Mutating a minibinder against the yippee-like protein At4g27745

The starting design is a 72-residue minibinder with three helices and a C-terminal tail. It rests its second and third helices and its tail against the target, the plant protein yippee-like At4g27745.

Target sequence: MAQAIGPRLYSCCNCRNHVGLHDDIISKAFQGRTGRAFLFSHAMNIVVGPKEDRNLLTGLHTVADISCVDCNEPLGWKYERAYETSQKYKEGKFIFEKAKIVKEDW

Starting binder: SKEEIREAIAELKRLMKRAGRNKKKLKEVLKLAERVYEMAKRADSEELMARTIKIFIALPEKLGEVDPSVPQ

The predicted pose of the binder on its target:
Amino acid sequence: MAQAIGPRLYSCCNCRNHVGLHDDIISKAFQGRTGRAFLFSHAMNIVVGPKEDRNLLTGLHTVADISCVDCNEPLGWKYERAYETSQKYKEGKFIFEKAKIVKEDW
Amino acid sequence: SKEEIREAIAELKRLMKRAGRNKKKLKEVLKLAERVYEMAKRADSEELMARTIKIFIALPEKLGEVDPSVPQ
Repeated sequence: MAQAIGPRLYSCCNCRNHVGLHDDIISKAFQGRTGRAFLFSHAMNIVVGPKEDRNLLTGLHTVADISCVDCNEPLGWKYERAYETSQKYKEGKFIFEKAKIVKEDW
Repeated sequence: SKEEIREAIAELKRLMKRAGRNKKKLKEVLKLAERVYEMAKRADSEELMARTIKIFIALPEKLGEVDPSVPQ
């Protein structure tokens, strides 16, 4: 019988609400506002803020800041649109800043 | 074909390694990677698109186009 492995969760740094799965990480090599950031394919228990156009390091994007649904801690942003072909893989994906999330029991 | 795309991705990885930090060569790799990504997209291959995305993620750091005050 194979060993059971539960989901590896990331939680809000402030209130420990569950916000993402380790298995949903696309890349740990992003740069955010507070240092390193992780690109996730899915997010949970977050509130998506207003859309804004921003000139990021990799070009123009439409993004929306995200925050914890329980405590309103700023966690990162959602990429709504990327205007450069090389960046369109980000559309619909989420950035969590590493400093804003913690591993939950793994 | 998907086999041709796999070979092109392998070549992109070799070219990126050989380019080191040479900006002109790395920009040539970026242009080639964009063409390969479009080929993978036309082939409807999420696997090959994902492999090409890894190149897109790696290139800004190698190009020295990172600024700690500016998010990606």

On binder helix 3, I53, F56 and I57 gather around target Y89, with F56 also reaching S86 and I57 reaching F30. Binder P60 lies against target T58, and E34 on helix 2 meets S86. The tail, ending in V70, P71 and Q72, lies against the target loops that carry Q31 and L57.

All structures here are computed, and every verdict on binding is a prediction from a modelled interface, not a measurement. Each step mutates the reference, the best binder so far, and is compared with it.

The first step makes D44→G in a loop and K54→R on helix 3. Neither original residue has a lasting contact with the target. Computed binding goes down, and the variant cannot be placed reliably. Glycine may loosen the loop, but the contacts offer no explanation.

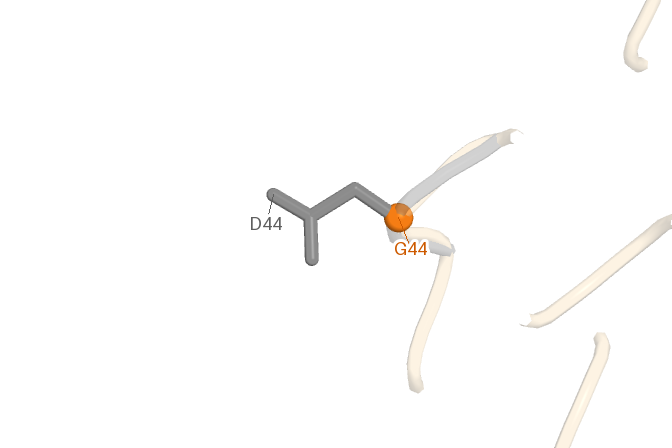
D44→G overlaid on the reference pose, with the old side chain gray and the new one orange; target residues, blue in these close-ups, are too distant to appear. Only one of the repeated predictions is pictured each time, with dashes for its possible hydrogen bonds; the discussion ignores those that don't recur across predictions.

Step two puts P68→H and Q72→A in the tail. P68 only brushes target Q31 and G32, whereas Q72 lies against F30, Q31 and L57 and hydrogen-bonds to Q31, T58 and K90. The modelled interaction gets weaker, with no dependable pose. Alanine may be too small to replace the glutamine's packing, and losing a proline could also slacken the tail.

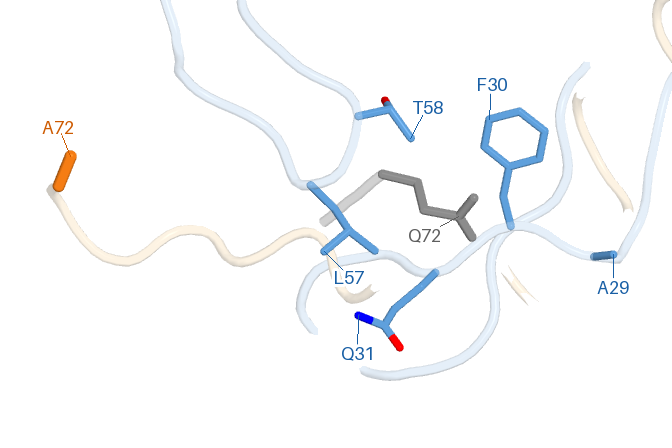
Q72→A on the reference pose, among target F30, Q31, L57 and T58.

Next come E65→I on helix 3 and D67→N just beyond it. E65 grazes target L57, and the backbone of D67 hydrogen-bonds to target Q31. The pair is predicted to impair binding, and its placement is uncertain. Asparagine could make the same backbone bond, so that contact does not readily explain the loss.

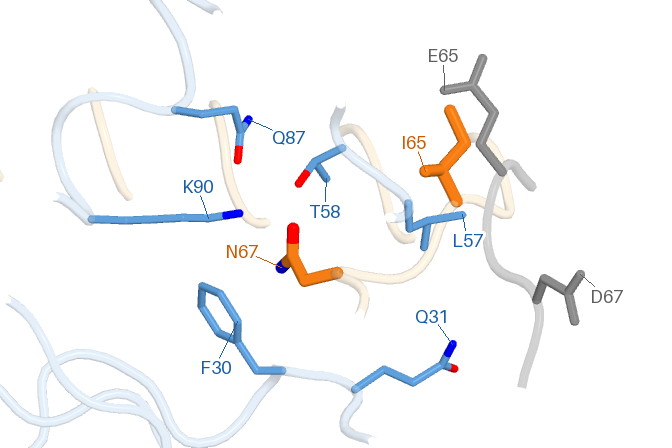
D67→N and E65→I on the reference pose, near target Q31, L57 and T58.

Step four combines E38→A on helix 2 with E65→R. These glutamates lightly touch target T85 and L57, respectively. The modelled interface deteriorates, and no clear arrangement emerges. The binder's shift toward positive charge may matter, since little direct contact is at stake.

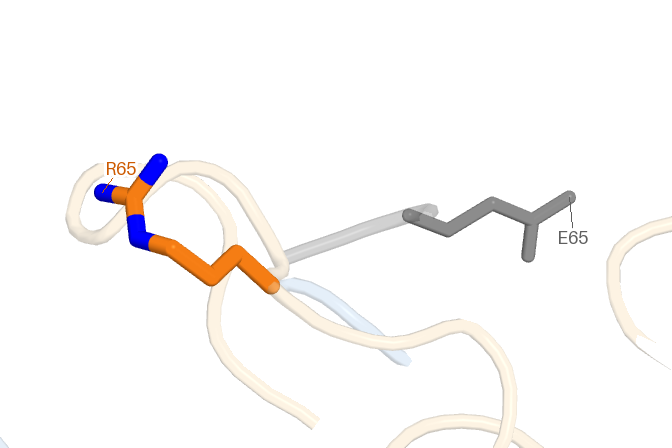
E65→R on the reference pose, with no target residue near enough to draw.

In step five, E65→R is paired with V66→A, which shortens a valine at the fringe of target Q31 and L57. The mutations are predicted to be tolerated, though the pose is uncertain, and the reference stays. Neither original side chain seems essential, which hints that E38→A contributed to the previous loss.

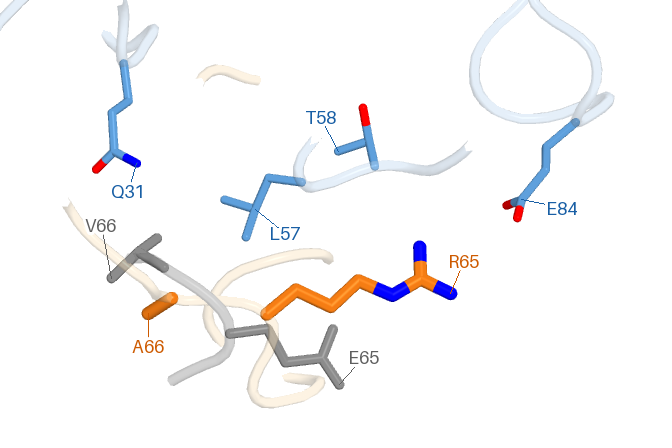
E65→R and V66→A with target Q31, L57, T58 and E84.

Step six makes E38→D, at the edge of target T85, and I57→K, where isoleucine sits against target F30 and Y89. Computed binding falls. There is no trustworthy pose to inspect, but a plausible cost is putting a charged lysine where a hydrophobic side chain covered aromatic rings.

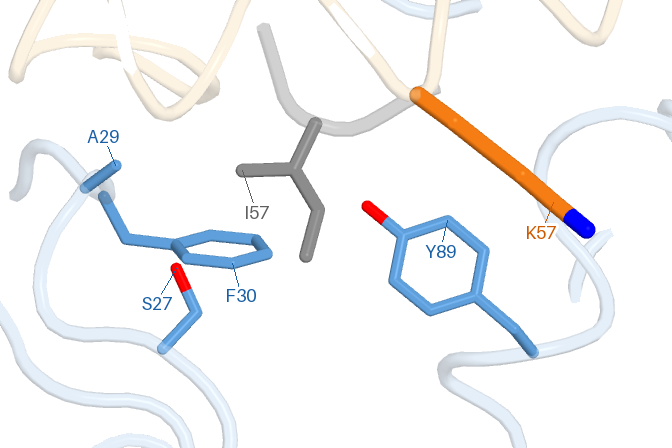
I57→K beside target S27, A29, F30 and Y89.

Step seven joins R21→L, in a loop with no stable target contact, to Q72→N, which shortens the terminal residue lying against target F30, Q31 and L57. The combination is predicted to be damaging, and its binding mode is unresolved. Either a hydrophobic residue in the loop or the shorter amide could be responsible.

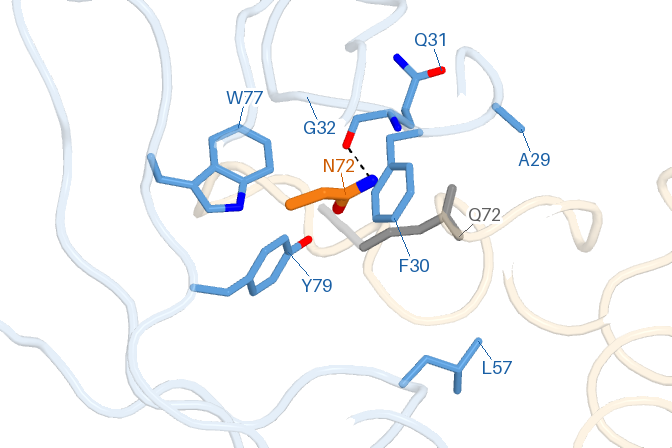
Q72→N among target F30, Q31, L57, W77 and Y79.

The eighth step introduces P60→Q and Q72→W, replacing the proline against target T58 and the glutamine beside target F30, Q31 and L57. Computed binding is about unchanged, so the starting design remains the reference. With no reliable pose, it is unclear whether both larger residues are accommodated or one offsets the other.

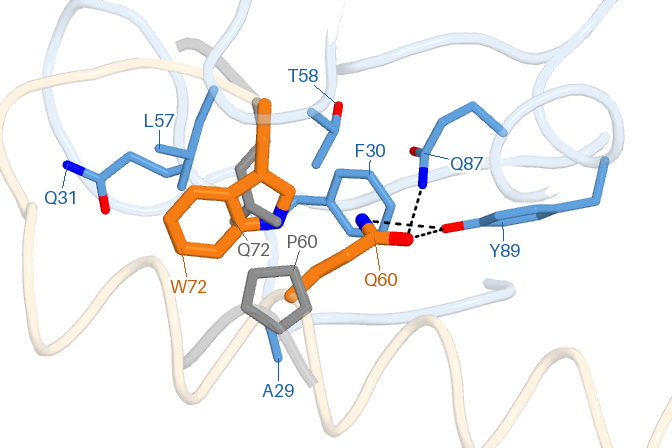
Q72→W and P60→Q with target F30, Q31, L57, T58, Q87 and Y89.

Step nine couples M49→Q on helix 3 with Q72→N. M49 has no persistent partner on the target, while Q72 holds the tail against target F30, Q31 and L57. The modelled interaction gets stronger, and this variant becomes the reference.

N72 keeps the packing against target F30 and L57 and the hydrogen bonds to the Q31 backbone, and its own backbone now bonds to Y79 as well as T58 and K90. Binder L30 gains contact with target S86, and D67 with L57. In exchange, D67 and V70 lose their backbone bonds to target Q31, and V70 leaves L56. The shorter amide may seat the chain end better, yet it also appeared in the weaker variant of step seven. Either R21→L was costly there or M49→Q helps here, so the credit belongs to the pair.

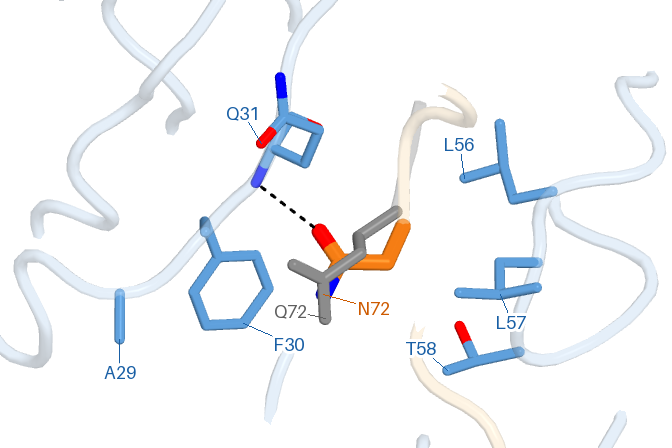
Q72→N with target A29, F30, Q31, L56, L57 and T58.

With Q49 and N72 carried forward, step ten makes E65→F and P68→Q. The old residues only skim target L57 and Q31, respectively. Computed binding drops sharply, and the variant has no well-defined placement. Such light contacts do not account for this, although proline's rigidity may help shape the tail.

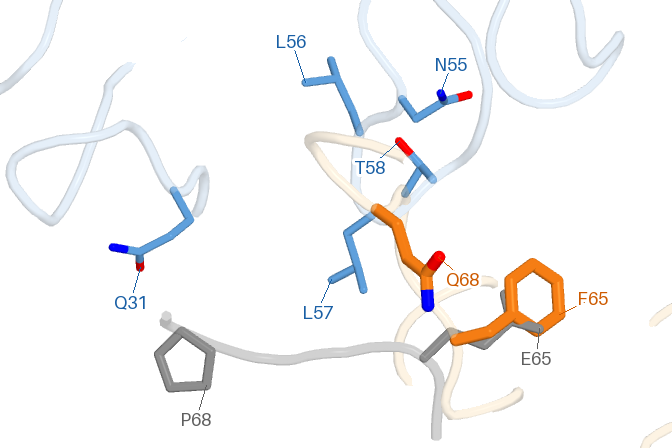
P68→Q and E65→F on the reference pose, near target Q31, L56 and L57.

Step eleven makes Y37→F on helix 2 and I57→L on helix 3, both at residues that lie against target Y89 in the reference. The modelled interface deteriorates greatly, leaving no convincing pose. Both replacements remain hydrophobic, which suggests that the tyrosine hydroxyl, the isoleucine's branching or both matter to the fit.

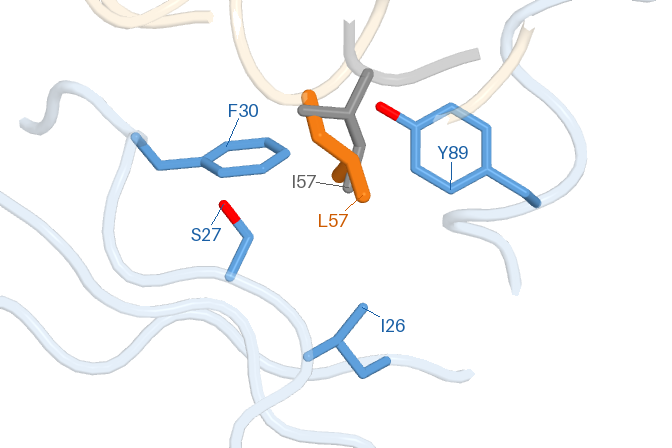
I57→L beside target I26, S27, F30 and Y89.

Step twelve places two leucines on helix 3 through P60→L and E65→L. In this reference P60 has no regular target contact, and E65 is marginally in touch with target L57. The pair is predicted to impair binding severely. The pose is uncertain, but the leucines may add hydrophobic surface without finding a matching pocket.

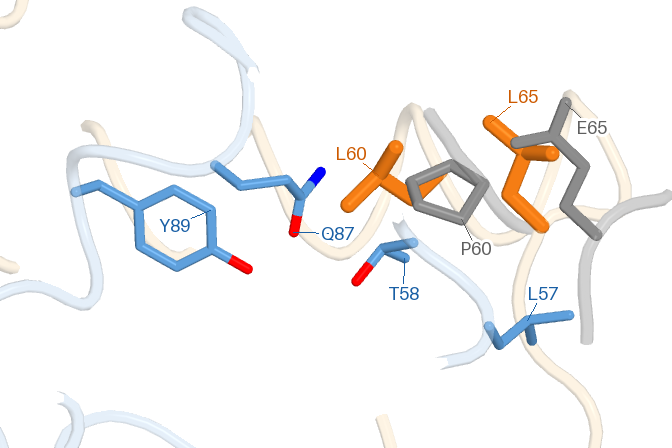
E65→L and P60→L with target L57, T58, Q87 and Y89.

F56→L and P71→F make up step thirteen. F56 presses against target S86 and Y89, while P71 nestles against G32, R33 and W77 and shares a backbone hydrogen bond with L57. The modelled interaction gets much weaker, and new contacts cannot be assigned. Leucine gives up an aromatic face, and phenylalanine may be too bulky for the proline's site; either could explain the loss.

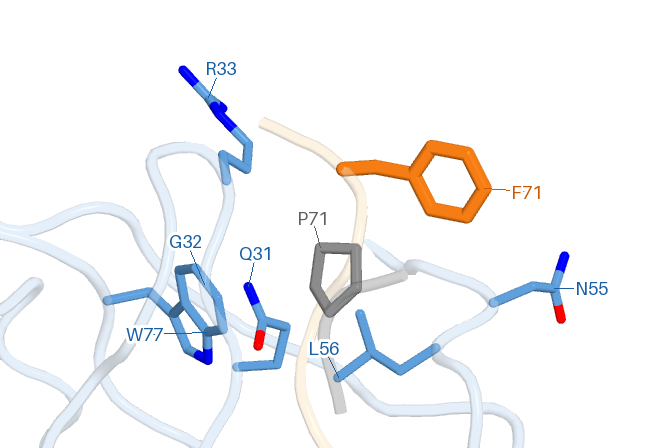
P71→F on the reference pose, near target G32, R33 and W77.

Step fourteen pairs Y37→F, which removes a hydroxyl from the ring touching target Y89, with D44→Q, in a loop without steady contact. Computed binding goes down, with no secure placement. Both variants carrying Y37→F have lost ground, which points toward a role for the hydroxyl, though neither isolates it.

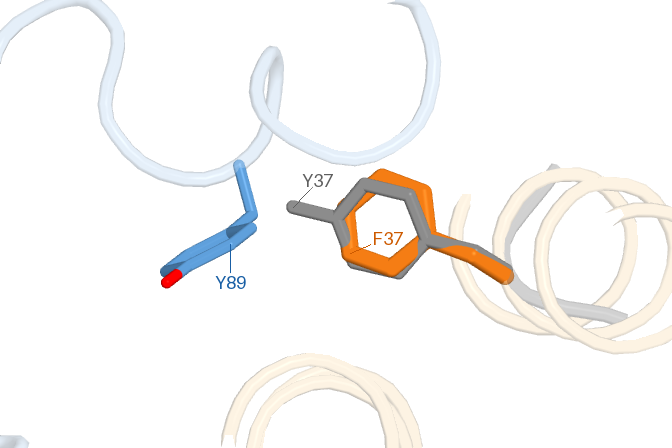
Y37→F on the reference pose, next to target Y89.

In step fifteen the tail receives P68→Q and N72→M. P68 just reaches target Q31, while N72 contacts F30 and L57 and hydrogen-bonds to the Q31 backbone. The mutations are predicted to be highly damaging, and the pose is unresolved. Methionine cannot reproduce the amide's hydrogen bonding, a likely cost, but P68→Q was also part of the large loss in step ten.

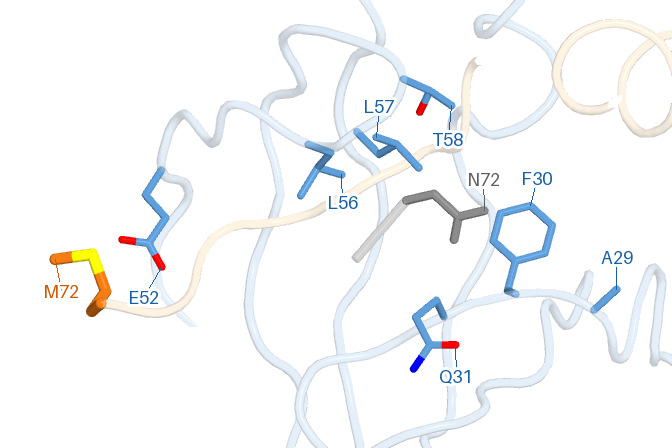
N72→M on the reference pose, among target F30, Q31, L57 and T58.

Step sixteen applies E34→Q, where the glutamate lies against target T85, and F56→S, where the ring covers target S86 and Y89. Computed binding falls steeply, and no firm pose is found. Serine probably leaves a gap over Y89. That would fit the earlier result with F56→L, though each came with a second mutation.

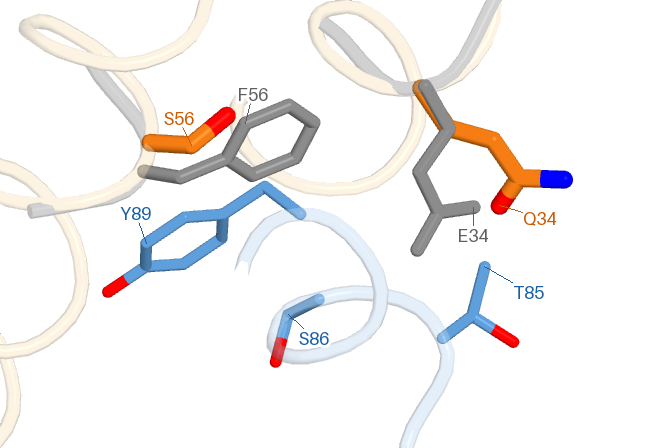
E34→Q and F56→S on the reference pose, with target T85, S86 and Y89.

Step seventeen makes I5→V on helix 1, which has no consistent target contact at that position, and V70→I, where valine touches target L57. The modelled interaction becomes far weaker, with no reliable geometry. Isoleucine might crowd the tail, or valine might loosen the binder's fold, but the contacts do not explain so large an effect.

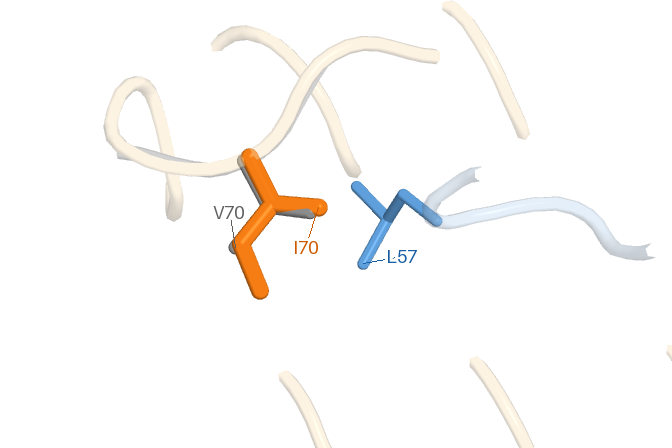
V70→I next to target L57.

Step eighteen brings P60→D and L63→I to helix 3. Neither old residue keeps a steady contact with the target in the reference. The modelled interface improves greatly, and both mutations are kept.

The binder shifts its pose. D60 hydrogen-bonds to target Q87 and Y89 and rests against Y89, while I63 meets target L57. On helix 2, K27 gains a hydrogen bond to the backbone of target L57, and K31 forms a salt bridge with target E84. There are apparent costs: binder E34 comes near the like charge of E84, and N72 loses its backbone bond to target T58.

Aspartate's short carboxylate plausibly suits the hydrogen-bond donors of Q87 and Y89. Removing proline may also relax the helix, but the variants with glutamine or leucine here brought no predicted gain. The contributions of D60 and I63 cannot be separated.

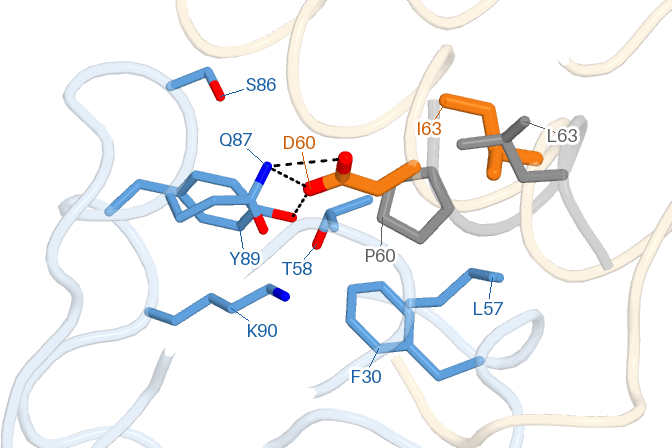
P60→D and L63→I, with the old binder overlaid on the new pose, near target L57, T58, Q87 and Y89.

The best design overall carries M49→Q, P60→D, L63→I and Q72→N. Its computed binding is far stronger than that of the starting design, and its interface is predicted with confidence.

Final binder: SKEEIREAIAELKRLMKRAGRNKKKLKEVLKLAERVYEMAKRADSEELQARTIKIFIALDEKIGEVDPSVPN

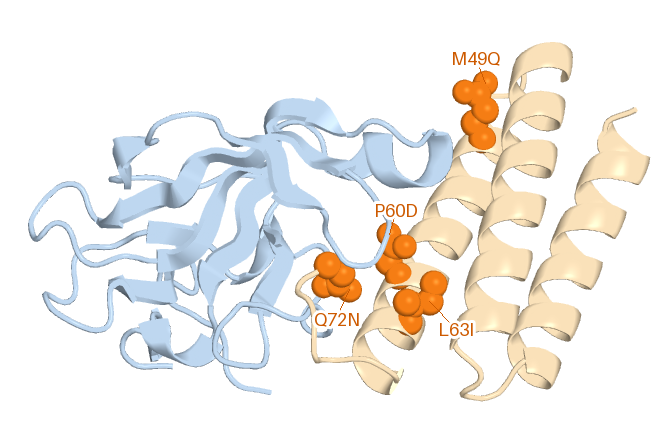
The final complex, with the target pale blue, the binder pale orange and the side chains that differ from the start as orange spheres.

The predictions favor a binder that surrounds target Y89 with closely fitted hydrophobic side chains, an aromatic ring at binder position 56 and isoleucines at 53 and 57. Beside these they favor a short hydrogen-bond acceptor, D60, facing target Q87 and Y89, together with a branched hydrophobic residue, I63, against target L57. Binder E61 extends this face to target S27, A29 and F30. On helix 2, L30, E34 and Y37 cover target T85 and S86, while the lysines at 27 and 31 reach the target's L57 backbone and E84.

In the tail, the favored arrangement has P68 against target Q31, V70 against L56 and L57, P71 against G32, R33 and W77, and a small amide at 72 bonding to the Q31 backbone. Because the mutations came in pairs, what to avoid is an inference: losing the ring at 56 or the hydroxyl at 37, adding charge or changing the branching at 57, replacing the tail prolines, enlarging 70, using alanine or methionine at 72, and putting hydrophobic residues at the peripheral position 65.